A lone tyrosine was the only aromatic residue in the largely helical site on the target, an HTH-like domain-containing protein from Eubacteriales. The binder was a 121-residue nanobody. All structures and effects on binding described here were computed, and none was measured.

Target sequence: MTDMELAEILRSMYENARRNEAVCQVNLFGILYAKELQSSGCTIKHIVELSGIQSGYVSEISKGIKLSRYVVPRGDRE

Starting nanobody: QVQLVESGGGLVQAGGSLRLSCAASGFTSSINTMAWYRQAPGKEREWVAAINVPNGSPRYADSVKGRFTISRDNAKNTVYLQMNSLKPEDTAVYYCNVLAQGYDGRYTPYWGQGTQVTVSA

The predicted pose of the binder on its target:
Amino acid sequence: MTDMELAEILRSMYENARRNEAVCQVNLFGILYAKELQSSGCTIKHIVELSGIQSGYVSEISKGIKLSRYVVPRGDRE
Amino acid sequence: QVQLVESGGGLVQAGGSLRLSCAASGFTSSINTMAWYRQAPGKEREWVAAINVPNGSPRYADSVKGRFTISRDNAKNTVYLQMNSLKPEDTAVYYCNVLAQGYDGRYTPYWGQGTQVTVSA
């Protein structure tokens, strides 16, 4: 998965988030794509720059990557 | 099953226009993003433009802003790239790209086979 593909996914999750859940989606991106982000050879800062979202979200993605060791996103509704 | 078919490429003189189309079929989940990339000989594939499907918001690479317009037919899963004021530097194979969400909440990128655009001086 390329840096632009990851950036486009991040942008889509951020832009289409439910009201007041944009930061949650940024964190969730880090959880869902932790393996790709760690193996991509690209920095999180670069991914954020390519996506066009605020640079302040780098730490939130990093938090999501760390959380991926401890959580599994839900596979169903509810 | 999933199929992305690009069309509209060809040979055009500098200053001319082309309109690319990409028809998406076979998707069982909703499409979130449709995009165009291009690859010139000896270069890496580069992002050109994208459209966010839920709200229709377009984005462009700086090298094509003001010259290219991405649009989508909501009734069909078809994305268009209107290319105006073409330059020889725009010569490349143009690829359609689609991001569709799977059941696990992850997005999967899908790629077309590409259509050649050649801009002669």

Residues are numbered sequentially along each chain, not by an antibody scheme. In the starting model, binder CDR2 lay against target E15 and N16, with its R59 forming a salt bridge to target E8. CDR3 covered target I9, M13 and the tyrosine, Y33, while framework residues Y37, W47 and W111 met target M4, E5 and E8. Each mutant was made from, and compared with, the best design so far, termed the parent sequence. All substitutions were in the binder.

S57N, in CDR2, was predicted to stabilize the complex. The serine had only grazed target E15, whereas the asparagine formed a hydrogen bond to it, probably because the longer side chain brought a donor within reach of the carboxylate. This mutant became the parent sequence.

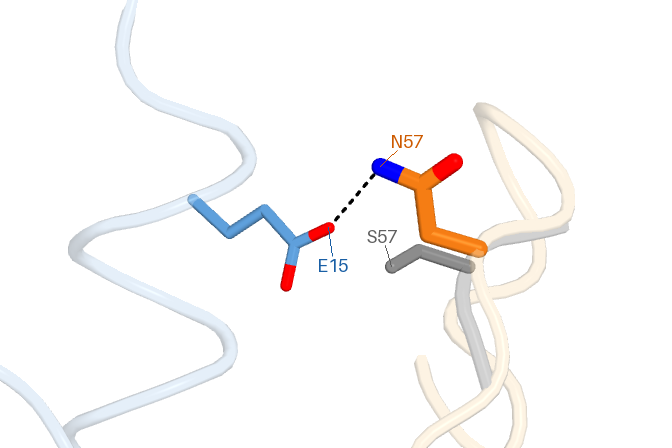
S57N beside target E15, with the old side chain in gray, the new one in orange and the target residue in blue. Dashes in these pictures mark polar contacts in a single prediction; the description keeps to bonds found in a majority of the models.

The CDR3 substitution D104N left predicted stability essentially unchanged and was not retained. The aspartate had no consistent partner, and the asparagine merely brushed target G75, so the charge here appeared to matter little. Binder P109 lost its contact with target M1 at no evident cost.

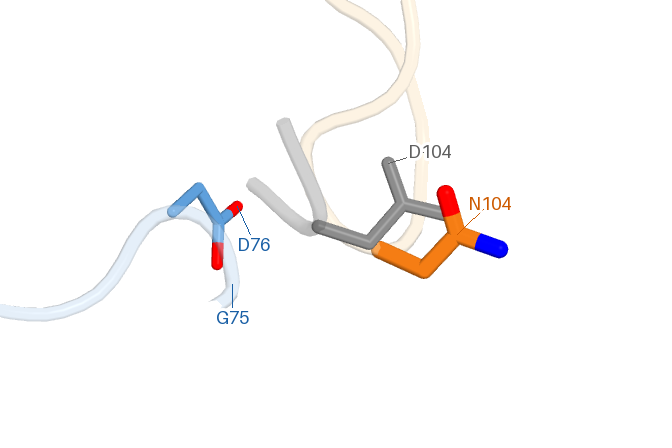
D104N, shown with target G75 and D76.

P54F, in CDR2, was predicted to destabilize the complex. Phenylalanine rested against target N16 as proline had, but binder N55 and N57 lost their hydrogen bonds to target E15, and binder N52 no longer packed against it. The bulkier ring, or the loss of proline's backbone constraint, may have displaced the loop.

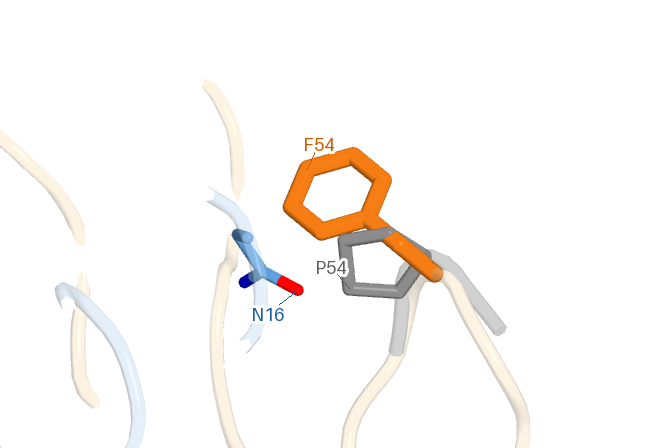
P54F next to target N16.

With R106L in CDR3, the complex was predicted to be about as stable as before, and the parent sequence was kept. Arginine had formed a salt bridge with target E36, donated a hydrogen bond to the backbone of target L32 and lain against target Y33. Leucine simply packed against L32 and Y33, suggesting that nonpolar contact could make up for the polar interactions.

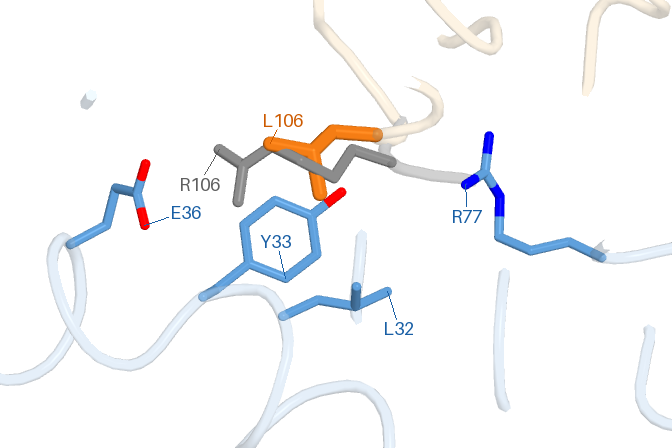
R106L among target L32, Y33, E36 and R77.

P54G was predicted to destabilize the complex severely. Glycine gave up the contact with target N16, binder N52 lost its packing on target E15, and binder N57 lost its hydrogen bond there. Binder W47 also parted from target E8, although binder N32 gained a hydrogen bond to target S12. Glycine removes both side-chain surface and rigidity, which may explain why it fared worse than phenylalanine.

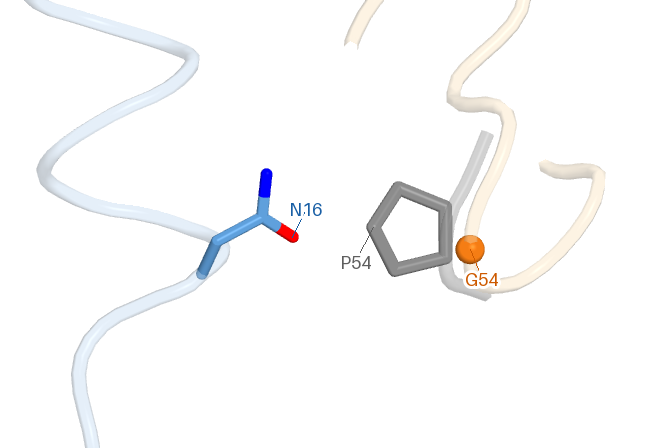
P54G, shown with target N16.

The double mutant N52Q+Y107M, spanning CDR2 and CDR3, was predicted to destabilize the complex. Glutamine kept the hydrogen bonds to target E15 and N16 and added one to target S12, but binder N55 and N57 both lost theirs to E15, and binder W47 left target E8. Methionine preserved the packing on target I9 and the backbone hydrogen bond to target Y33, while exchanging target M13 for S12. This mutant alone could not separate the two effects.

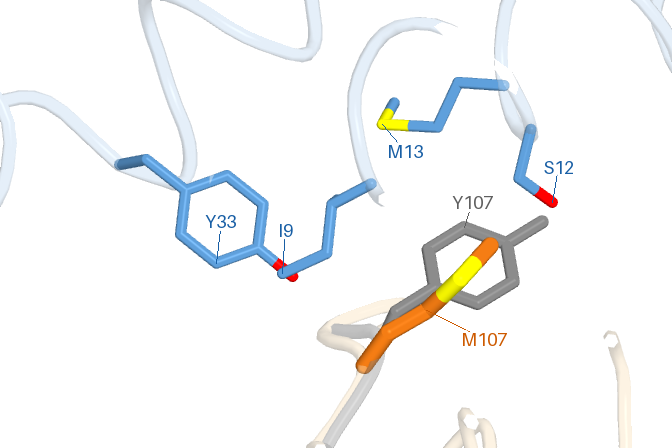
Y107M with target I9, S12, M13 and Y33.

Destabilization was also predicted for N52A+P54N. Both new residues made only glancing contact with target N16, and alanine could not supply the hydrogen bonds that binder N52 had made to target E15 and N16. Binder N55 lost its bond to E15, and binder W47 came away from target M4 and E8. New contacts from binder T33 to target S12 and from binder R59 to target E15 apparently did not compensate.

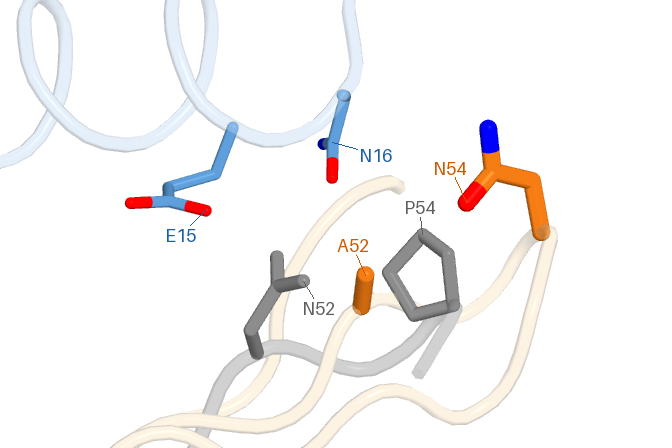
N52A+P54N beside target E15 and N16.

Y103H+D104S, in CDR3, had no appreciable predicted effect and was not carried forward. Tyrosine had skimmed target G75, D76 and R77, whereas histidine found no lasting partner. Serine came only marginally into contact with target L32 and R74. This stretch of CDR3 seemed to contribute little, in agreement with D104N.

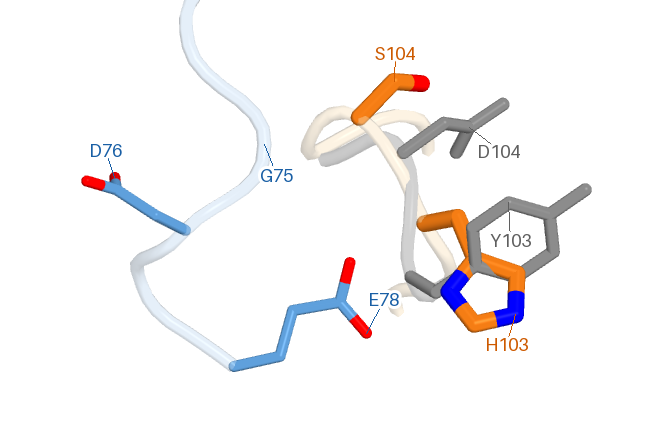
Y103H+D104S, shown with target G75, D76 and E78.

On its own, N52Q was predicted to destabilize the complex strongly. Here glutamine lay against target R11 and S12 instead of hydrogen bonding to target E15 and N16. Binder N57 lost its bond to E15, and binder W47 its contact with target E8. One extra methylene appeared to fit this polar cluster poorly, so N52Q was the likely liability in N52Q+Y107M, where it had adopted a different arrangement and the penalty was smaller.

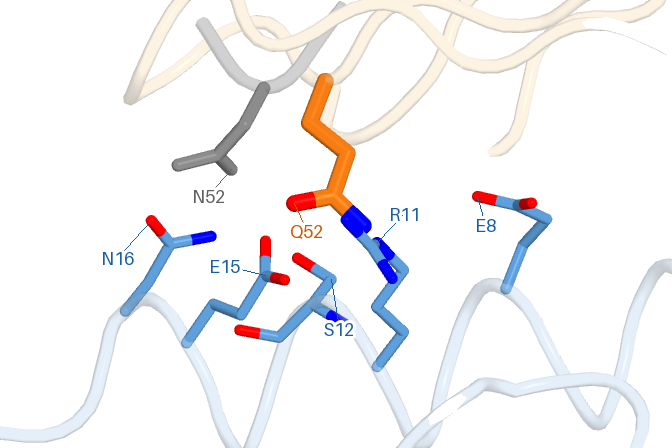
N52Q with target E8, R11, S12, E15 and N16.

The P54Q mutant was predicted to form a less stable complex. Glutamine maintained contact with target N16, yet target E15 lost the packing of binder N52 and the hydrogen bond from binder N57. Binder R59 gained a hydrogen bond to the backbone of target L50. As with phenylalanine, touching N16 was insufficient, supporting the inference that proline held its neighbours in position.

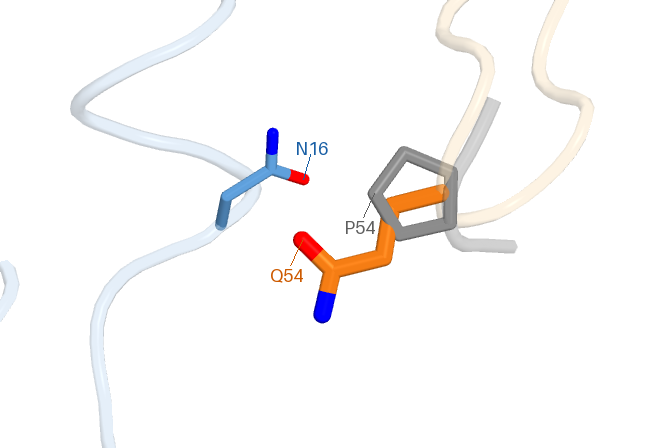
P54Q next to target N16.

Together, N55H+R106I were predicted to destabilize the complex. Histidine hydrogen bonded to target N16 rather than E15, while binder N52 lost its hold on E15 and binder W47 left target E8. Isoleucine packed against target L32 but lacked arginine's backbone hydrogen bond and its contacts with target Y33 and E36. The tolerance of R106L pointed toward CDR2 as the cause, although neither substitution was tested alone.

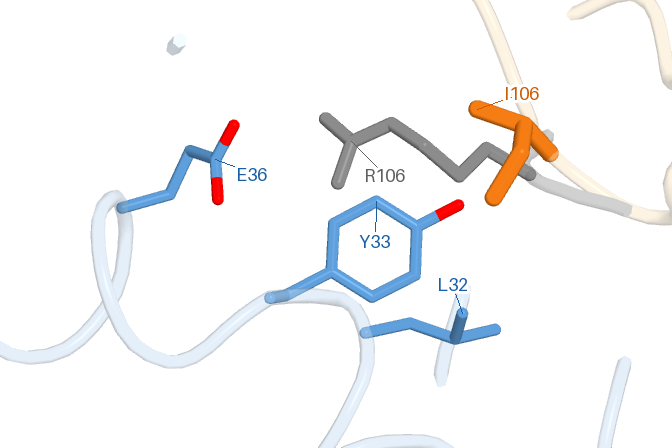
R106I beside target L32, Y33 and E36.

R106Y+Y107F was predicted to stabilize the complex and became the parent sequence. Tyrosine at 106 gave up the salt bridge to target E36, but kept the hydrogen bond to the target L32 backbone and packed against both L32 and Y33. Phenylalanine at 107 retained target I9 and M13 and the backbone hydrogen bond to Y33, and added contact with target S12. Binder P109 lost its packing on target M1 and E5. Two aromatic rings plausibly suited this mostly nonpolar patch, but the gain could not be assigned to either one.

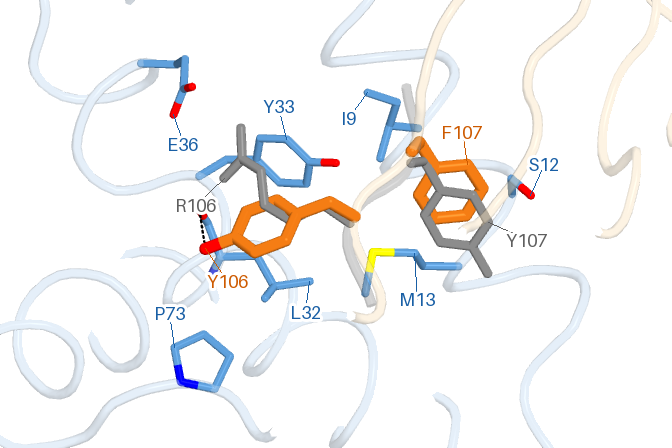
R106Y+Y107F with target I9, S12, M13, L32, Y33, E36 and P73.

In CDR1, I31P was predicted to be neutral and was not adopted. Neither residue made a sustained contact with the target, and the loop apparently accommodated proline without disturbing the interface.

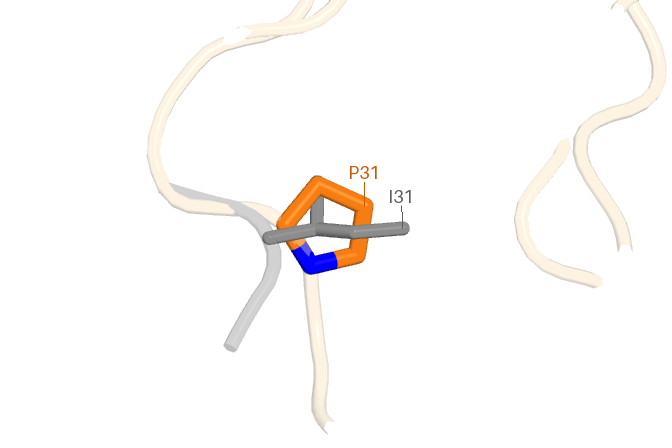
I31P, with no target residue close enough to be drawn.

A large destabilization was predicted for the CDR2 mutant A50V+N52R. Valine packed against target E8, which alanine had scarcely reached. Arginine formed a salt bridge with target E15, but lost the hydrogen bond to target N16 and placed its positive charge near target R11. Despite a few gains elsewhere, binder W47, P54 and N55 lost contacts with target E8, N16 and E15, respectively. Repulsion and crowding may have outweighed the salt bridge, though the substitutions were not tested separately.

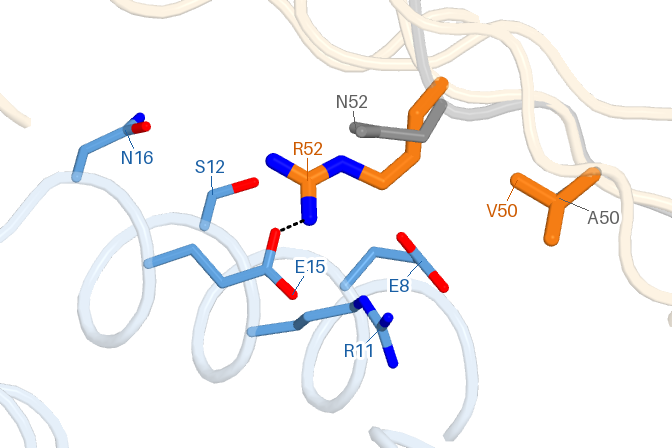
A50V+N52R with target E8, R11, S12, E15 and N16, the old binder superimposed on the new pose.

P109H, in CDR3, was predicted to stabilize the complex and was incorporated into the parent sequence. Proline had made only faint contact with target E5. Histidine packed against target E5 and I9 and hydrogen bonded to the E5 backbone. A compact ring offering both surface and a polar group seemingly outweighed three losses: binder L99 against target E8, binder F107 against target S12, and the hydrogen bond from binder Y106 to target L32.

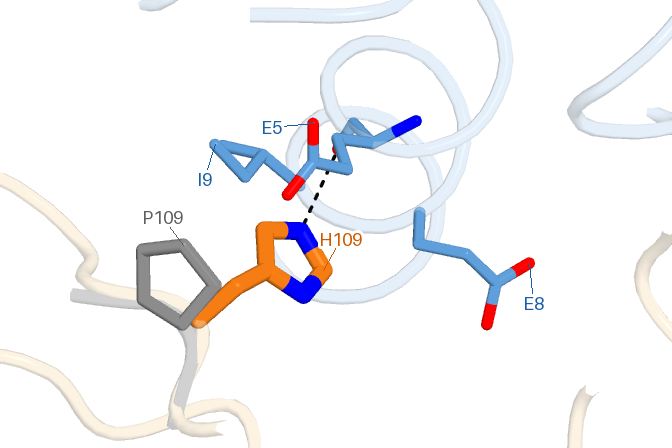
P109H beside target E5, E8 and I9.

H109W was predicted to destabilize the complex markedly, so histidine was retained. Tryptophan covered target E8 as well as E5 and I9, but lacked the hydrogen bond to the E5 backbone. Framework W47 and W111 also lost their packing on target E8 and E5, respectively, suggesting that the larger ring wedged the helix away from them.

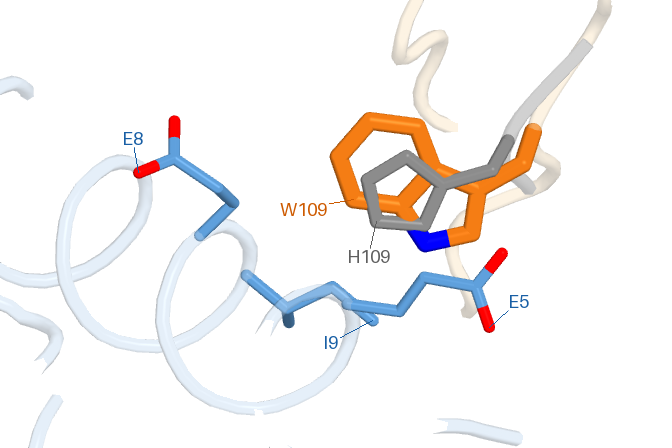
H109W beside target E5, E8 and I9.

The best design overall carried S57N+R106Y+Y107F+P109H. It was predicted to form a far more stable complex than the starting nanobody, and its interface was modelled with confidence.

Final nanobody: QVQLVESGGGLVQAGGSLRLSCAASGFTSSINTMAWYRQAPGKEREWVAAINVPNGNPRYADSVKGRFTISRDNAKNTVYLQMNSLKPEDTAVYYCNVLAQGYDGYFTHYWGQGTQVTVSA

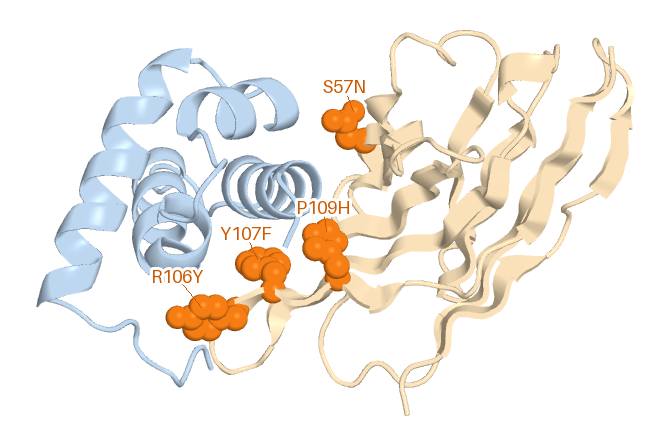
The whole final complex, with the target in pale blue, the binder in pale orange and the side chains that differ from the start as orange spheres.

Against this target, the predictions favored compact, neutral hydrogen-bonding side chains around target E15 and N16, supplied by binder N52, N55 and N57, with P54 probably fixing the loop's shape. The nonpolar patch of target I9, M13, L32 and Y33 was best served by the aromatic pair of binder Y106 and F107, alongside L99, and a salt bridge to target E36 was dispensable. Beside target E5, binder position 109 favored a modest ring able to form a hydrogen bond. Binder Y37, W47, R59 and W111 completed the interface on target M4, E5 and E8, although they were never varied. Binder positions 31, 103 and 104 were indifferent to the substitutions tried. The predictions argued against replacing binder P54, lengthening the side chain at 52 or placing tryptophan at 109, and more generally against new contacts that came at the expense of the hydrogen bonds to target E15 or the packing of binder W47 on target E8.